Side-chain requirements of a minibinder against a dinitrogenase cofactor biosynthesis domain

A site built largely from loops offers a binder little regular structure to pair with, and when its nonpolar side chains lie among charged ones, the former must be covered without burying the latter unpaired. This was the problem posed by the target, a bacterial dinitrogenase iron-molybdenum cofactor biosynthesis domain-containing protein. Every structure and effect on binding described here was computed rather than measured.

Target sequence: MMKAAFACWQNRIAPVFDVARHVRLVEAANGRIISETDAELPGDSPDEKALHLAGFGVDTLVCGAISRFVQAVIAARGIAVVPFVAGDLRDVMDAWVHEGLDDRAFAMPGCCRWRRGRGRHGRHYRHRAAQTF

Starting binder, 71 residues: SKEEMYRILEEAEKMKGEDTPEERRIARILVEEIAPGIPEWTAEAIADWIIENPELRKEFVKNLKRKLEAQ

This is the structural model for those sequences.
């Protein structure tokens, strides 16, 4: 049994978790969703958000952009954070349940060029990596 | 200041989505106030979305107004 919270806004993964107010709670087993429940998160307090997520009993938080501080607060509660995800809520949930989240398929636009390293691109681009830190 | 932020929010509501230097400046301020410390290229991508999507822009403005009122 796996349980995850998906930060959501309308029918999409919420763009920025730091101010997200809504999550979809998903329990899954054997490649199938067992239950889906909508829940709310409190205001802008990272500690209060983390407390609510822990109270929901989730193993994982799937979200969009998240500040390092908020991510650290969530992770300190033993919750795995899968950040910088973008897309339709249903599509992301289905991918998570069936095959896990592939960074390539649901990565936020413009944010993933250096997360995974850049050595496989054209030879000219490799020469510029030293200036990015 | 609260007064300066309300002025910025007012300007954000007037945005036409043309990605002018002023619109870009406003969008970047909204991102920094909502999610300080995210990677620069991520902040640029979110600013693009704010400029291009009136509904997302309204959500950012709403959340910042709520945050200011809680101060």

In the starting model, the binder's Ile34, Ile46, Phe60 and Asn63 gathered around target Val16 and Val19. Binder Trp49 lay against target Pro15, Met108 and Pro109, while binder Leu56 and Glu59 met target Trp9. Each trial was made from, and compared with, the best design up to that point, termed the parent sequence.

1. Histidine in place of Glu55, in the binder's fourth helix, was predicted to destabilize the complex. The glutamate had only grazed target Trp9 and Gln10, and the variant could not be placed reliably on the target. Such slight contacts did not explain the loss.

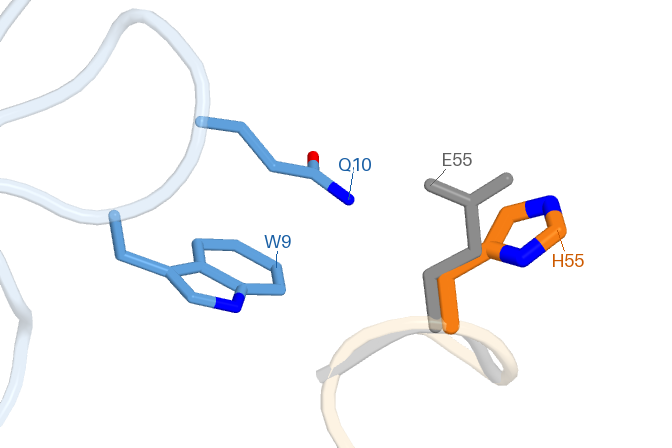
Histidine in place of binder Glu55, overlaid on the parent pose near target Trp9 and Gln10, with the old side chain gray, the new one orange and target residues blue. The close-ups each come from a single predicted structure, whose polar contacts are dashed; the text counts only contacts that most of the models share.

2. Phenylalanine in place of Ile34, together with leucine in place of Trp49, was also predicted to destabilize the complex. Ile34, in the second helix, had rested on target Val16 and Val19, and Trp49, in the third, on target Pro15, Met108 and Pro109. No dependable pose emerged, and either added bulk at the valines or loss of the broad indole ring could have been responsible.

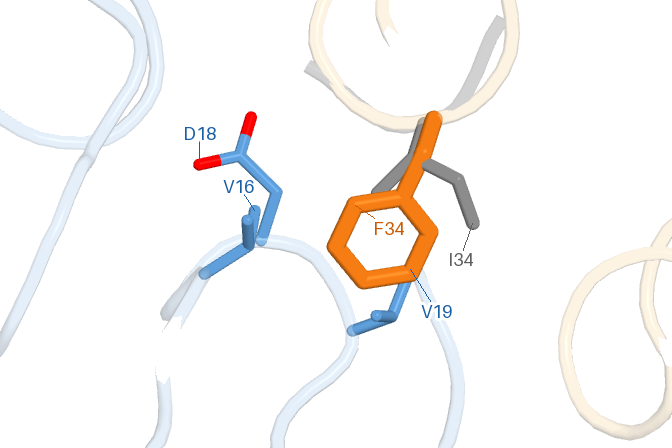
Phenylalanine in place of binder Ile34, overlaid on the parent pose beside target Val16, Asp18 and Val19.

3. With serine in place of Ala35 and asparagine in place of Trp49, the complex was predicted to be destabilized. The binding geometry became uncertain. Since Ala35, in a binder loop, had merely brushed target Val16 and Asp18, a small polar amide facing the target's prolines and methionine seemed the likelier cause, although the changes were not separated.

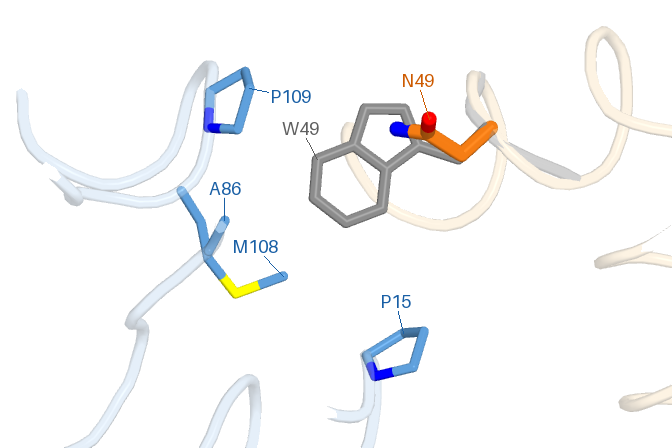
Asparagine in place of binder Trp49, overlaid on the parent pose with target Pro15, Ala86, Met108 and Pro109.

4. Tryptophan in place of Ile46 was predicted to have a destabilizing effect. This third-helix isoleucine had sat against target Val16. The much larger indole may not have fitted there, but the variant gave no trustworthy pose in which to check.

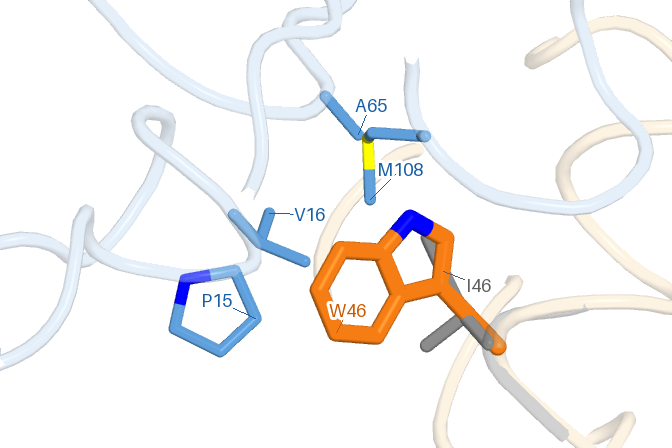
Tryptophan in place of binder Ile46, overlaid on the parent pose among target Pro15, Val16, Ala65 and Met108.

5. Valine in place of Phe60, in the fourth helix, left the predicted stability about unchanged. The ring had leaned on target Val16, whereas the valine only just reached target Val19. The aromatic contact apparently contributed little in this background, and the starting design remained the parent sequence.

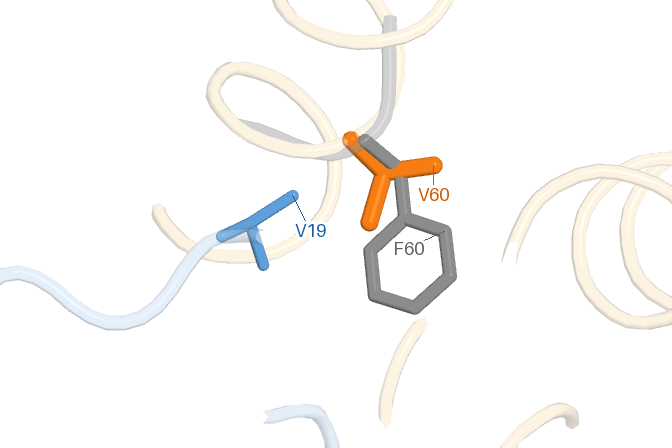
Valine in place of binder Phe60 near target Val19, with the parent overlaid on the variant's pose.

6. Lysine in place of Glu22 and valine in place of Asn63 were predicted to stabilize the complex greatly. Binder position 22, in the second helix, made no lasting target contact with either side chain. Position 63, in the fourth, kept its contact with target Val19, for which valine was plausibly a better partner than a polar amide. Binder Arg66 exchanged its proximity to the like-charged target Arg21 for contact with target Asp44, and binder Thr42 gained a hydrogen bond between its backbone and that of target Pro109, although binder Pro39 left target Phe84. Neither change could be credited alone, and both were carried forward.

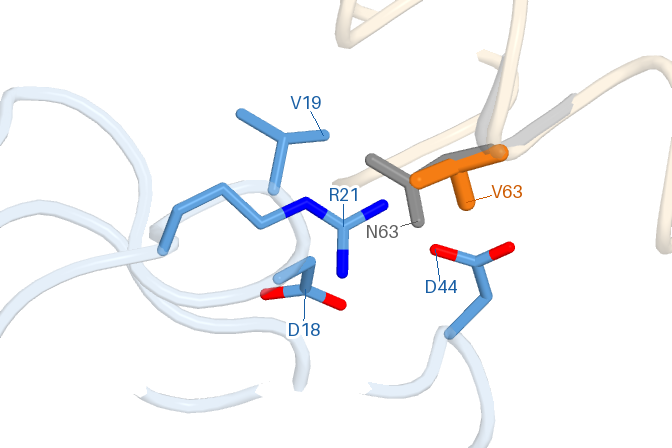
Valine in place of binder Asn63 near target Asp18, Val19, Arg21 and Asp44, with the parent overlaid on the variant's pose.

7. Alanine in place of Ile34 brought a large predicted stabilization. In the parent, the isoleucine had touched target Asp18 and Val19; the alanine kept only Val19, and the binder shifted. Its Pro39, Trp49 and Leu56 gained contact with target Phe84, Pro109 and Phe133, respectively. Its Thr42 lost the backbone hydrogen bond, and its Asn53 and Glu59 parted from target Trp9 and Arg21. The smaller side chain probably let the binder settle more favorably onto the nonpolar surface. This variant became the parent sequence.

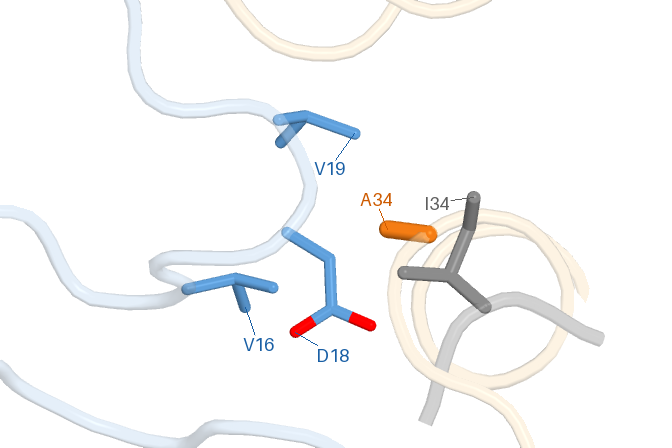
Alanine in place of binder Ile34, beside target Val16, Asp18 and Val19.

8. Glutamate in place of both Asn53 and Lys67 was predicted to destabilize the complex. Binder loop residue 53, previously skimming target Phe133, formed a salt bridge with target Arg12. In the fourth helix, however, a lysine at the edge of target Asp44 became an acid near target Asp18, Val19 and Asp44. Binder Trp49, Leu56 and Phe60 also lost target Pro109, Phe133 and Pro15, respectively. Repulsion and lost packing may have outweighed the salt bridge and other new contacts.

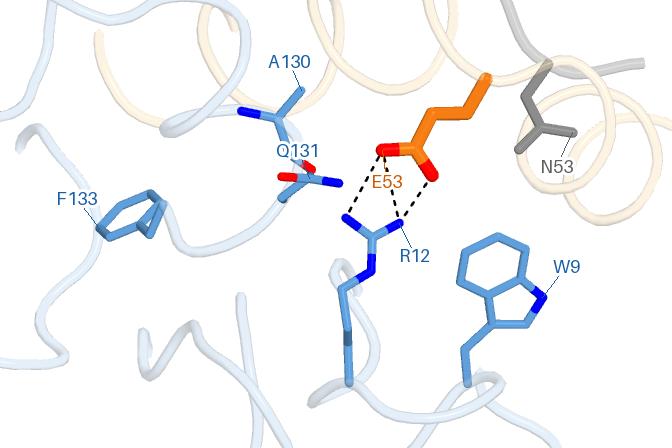
Glutamate in place of binder Asn53, with target Trp9, Arg12 and Phe133.

9. Phenylalanine in place of Ile46, combined with leucine in place of Val63, was predicted to destabilize the complex severely. Ile46 had fitted against target Val16 and Met108, and Val63 against target Val19. Both replacements were nonpolar but larger, which suggested limited room at one or both positions, though no reliable arrangement was obtained.

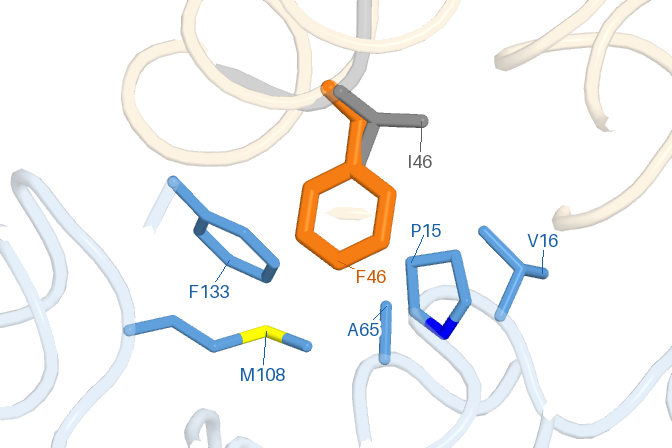
Phenylalanine in place of binder Ile46, with target Pro15, Val16 and Met108.

10. For leucine in place of Ala45 and glutamine in place of Glu59, the prediction was a large destabilization. The third-helix leucine extended the alanine's contact with target Pro109 to Met108, but binder Ile46 lost Met108, binder Trp49 lost Pro109 and binder Phe60 lost target Pro15. In the fourth helix, Gln59 scarcely reached target Trp9, against which the glutamate had lain. The leucine may have displaced its neighbors, but the looser Trp9 contact could also have mattered.

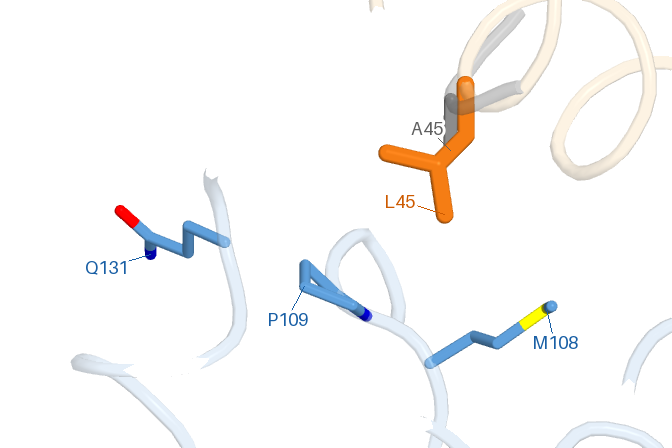
Leucine in place of binder Ala45, with target Met108, Pro109 and Gln131.

11. Leucine in place of Ala34 and lysine in place of Trp49 were predicted to be strongly destabilizing. The pair restored bulk beside target Val19 and put a flexible, charged chain where the indole had covered target Pro15, Met108, Pro109 and Phe133. Either could have been costly, and the binder's placement was left unresolved.

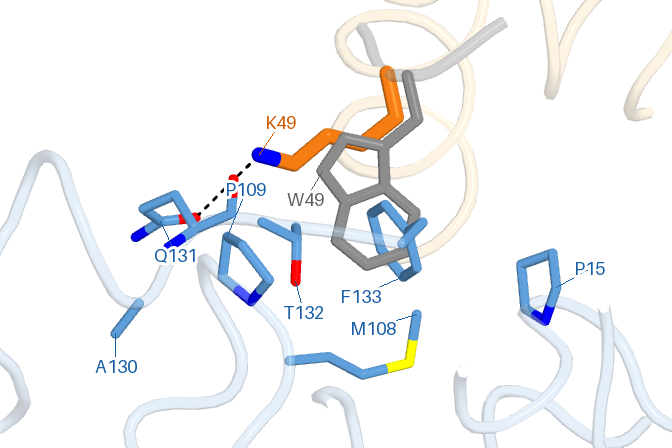
Lysine in place of binder Trp49, with target Pro15, Met108, Pro109 and Phe133.

12. Methionine in place of Ile38, with arginine in place of Glu59, greatly destabilized the modelled complex. Ile38, in a binder loop, had made only glancing contact with target Ala65, Ile66 and Ser67, while Glu59 had lain on target Trp9. Reversing a charge near an arginine-rich site may have been unfavorable, but without a credible pose this remained conjecture.

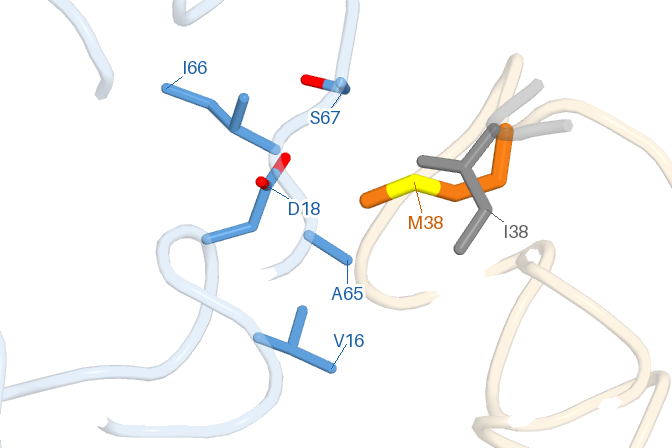
Methionine in place of binder Ile38, near target Ala65, Ile66 and Ser67.

13. Glycine in place of Ala34 and glutamine in place of Glu55 were predicted to destabilize the complex markedly. The parent residues had contacted target Val19 and Trp9, respectively, and the variant had no well-defined position. Glycine removed the contacting methyl group and may have loosened the helix. Replacing Glu55 had also been unfavorable in trial 1, however, so the cause stayed open.

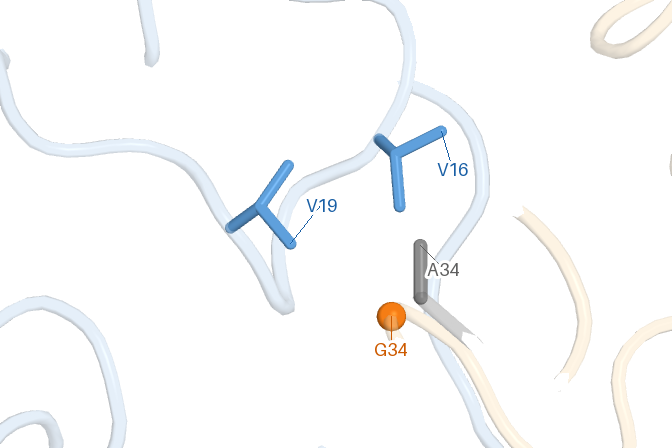
Glycine in place of binder Ala34, beside target Val16 and Val19.

14. Leucine in place of Trp49, made alone, was predicted to destabilize the complex greatly. Leucine still reached target Pro15 and Phe133 but no longer Met108 or Pro109. Binder Ala34, Leu56 and Glu59 also lost target Val19, Phe133 and Trp9, respectively. Hydrophobicity alone thus seemed insufficient, and the breadth of the indole was probably needed to bridge separate target loops.

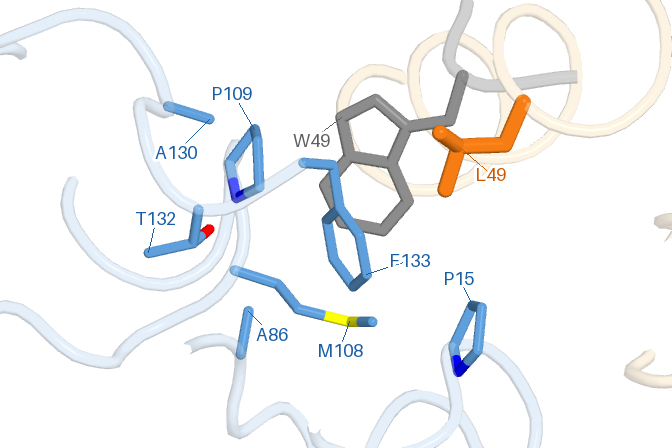
Leucine in place of binder Trp49, with target Pro15, Met108, Pro109 and Phe133.

15. Aspartate in place of Glu55 and alanine in place of Leu56 led to a large predicted destabilization. Both fourth-helix residues had rested on target Trp9, and Leu56 also on target Pro15 and Phe133. Shortening them presumably uncovered these rings, although the variant's geometry was too uncertain to show it.

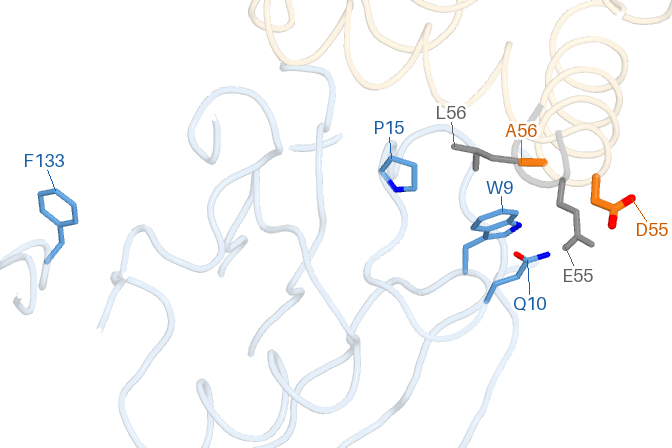
Alanine in place of binder Leu56 and aspartate in place of binder Glu55, with target Trp9, Gln10, Pro15 and Phe133.

16. With leucine in place of Pro39 and tyrosine in place of Ala45, the complex was predicted to be strongly destabilized. The loop proline had met target Phe84, whereas leucine found no steady partner. Tyr45 lay on target Met108 and Pro109, the very residues that binder Trp49 lost. As in trial 10, a larger residue 45 appeared to compete with the tryptophan, though loss of the rigid proline may have contributed.

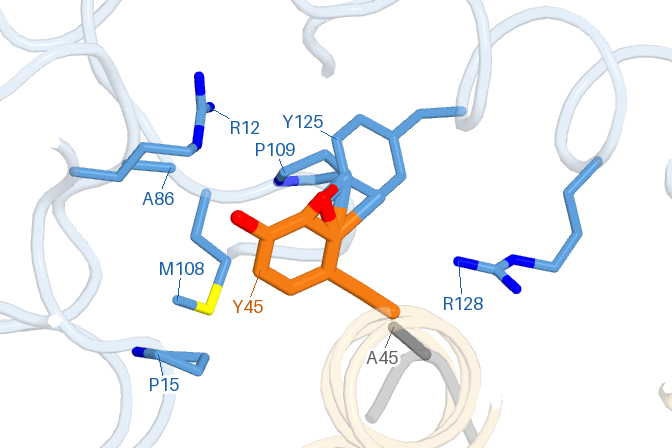
Tyrosine in place of binder Ala45, near target Pro15, Ala86, Met108 and Pro109.

17. Valine in place of Phe60, repeated on the current parent sequence, was predicted to destabilize the complex severely. The ring had covered target Pro15 and Val16, but valine held no persistent contact, and binder Ala34 and Arg66 came away from target Val19 and Arg21. The contrast with trial 5 suggested that the repositioned binder had come to depend on the ring.

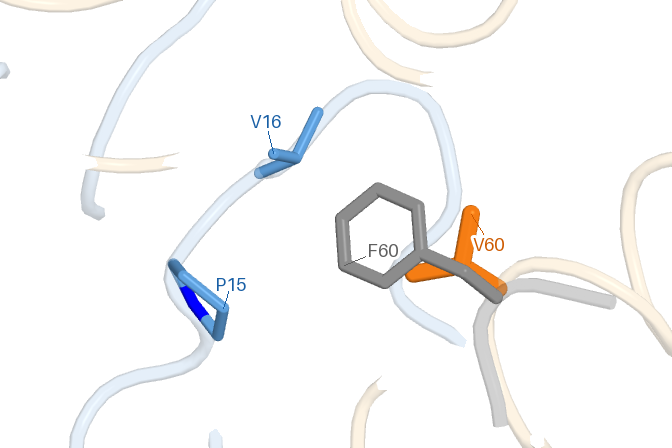
Valine in place of binder Phe60, with target Pro15 and Val16.

18. Alanine in place of Trp41 and tyrosine in place of Thr42, both in the third helix, were predicted to stabilize the complex. Trp41 had touched target Phe84, Gly110 and Cys111, whereas Ala41 met target Gly110 and Arg113. Tyr42 kept the threonine's contacts with target Phe84 and Met108 and added Pro109 and Gly110. Binder Ala35 also settled on target Val16, and binder Arg66 formed a hydrogen bond to the backbone of target Val19. An aromatic ring may have been better placed at position 42 than at 41, but the changes were tested only together. Both entered the parent sequence.

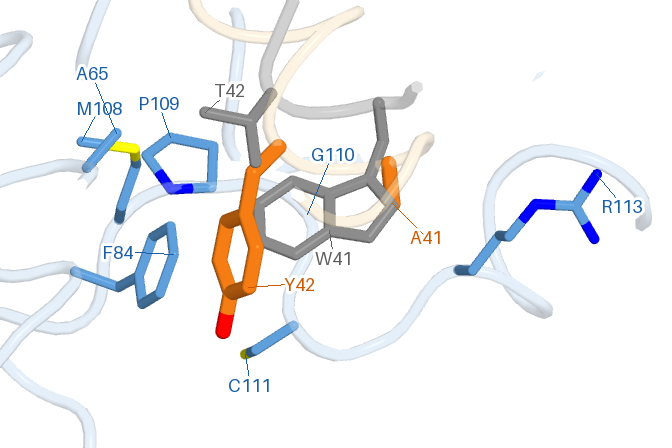
Tyrosine in place of binder Thr42 and alanine in place of binder Trp41, with target Phe84, Met108, Pro109, Gly110 and Arg113.

19. Serine in place of Ile38 and glutamine in place of Asp48 were predicted to destabilize the complex greatly. In this parent, Ile38 lay against target Phe84, and Asp48, in the third helix, formed a salt bridge with target Arg116. The variant could not be positioned with confidence, and the loss of nonpolar surface, of the charge pair or of both may have been the cause.

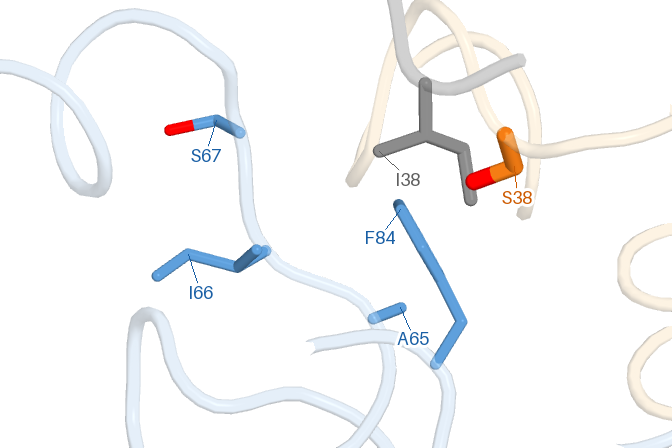
Serine in place of binder Ile38, near target Ala65, Ile66, Ser67 and Phe84.

The best design overall was that of trial 18: SKEEMYRILEEAEKMKGEDTPKERRIARILVEEAAPGIPEAYAEAIADWIIENPELRKEFVKVLKRKLEAQ

It carried lysine in place of Glu22, alanine in place of both Ile34 and Trp41, tyrosine in place of Thr42 and valine in place of Asn63. Its interface was modelled with confidence, and its complex was predicted to be far more stable than that of the starting design.

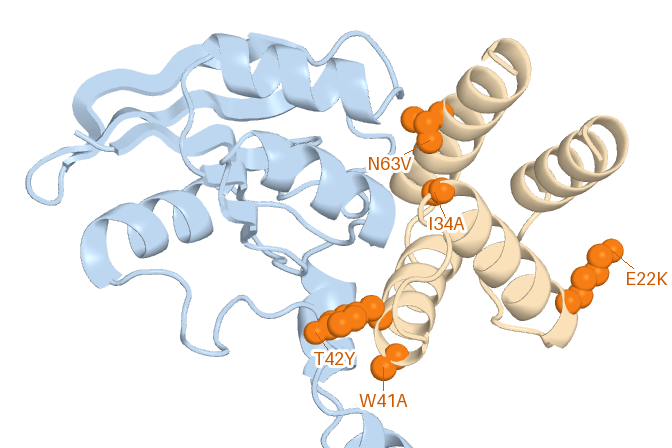
The whole final complex, with the target pale blue, the binder pale orange and side chains that differ from the start as orange spheres.

Taken together, the predictions favored a closely fitted nonpolar face on the binder's third and fourth helices. Its center was a broad tryptophan at binder position 49, spanning target Pro15, Met108, Pro109 and Phe133. Leucine at 56 covered target Trp9, phenylalanine at 60 covered target Pro15 and Val16, and tyrosine at 42, paired with alanine at 41, joined binder Ile38 and Pro39 on target Phe84. Compact side chains completed the favored surface: alanine at 34 and 45, isoleucine at 46 and valine at 63. At the rim, binder Asp48, Glu52 and Arg66 paired with target Arg116, Arg126 and Asp44, although none of these salt bridges was tested in isolation. The predictions most clearly disfavored shrinking binder residue 49, shrinking residue 60 once the binder had shifted, and placing excess bulk at 34 or 46. On the weaker evidence of paired changes, they also argued against enlarging residue 45, trimming residue 56, using glycine at 34 or bringing an acid close to target Asp18 and Asp44.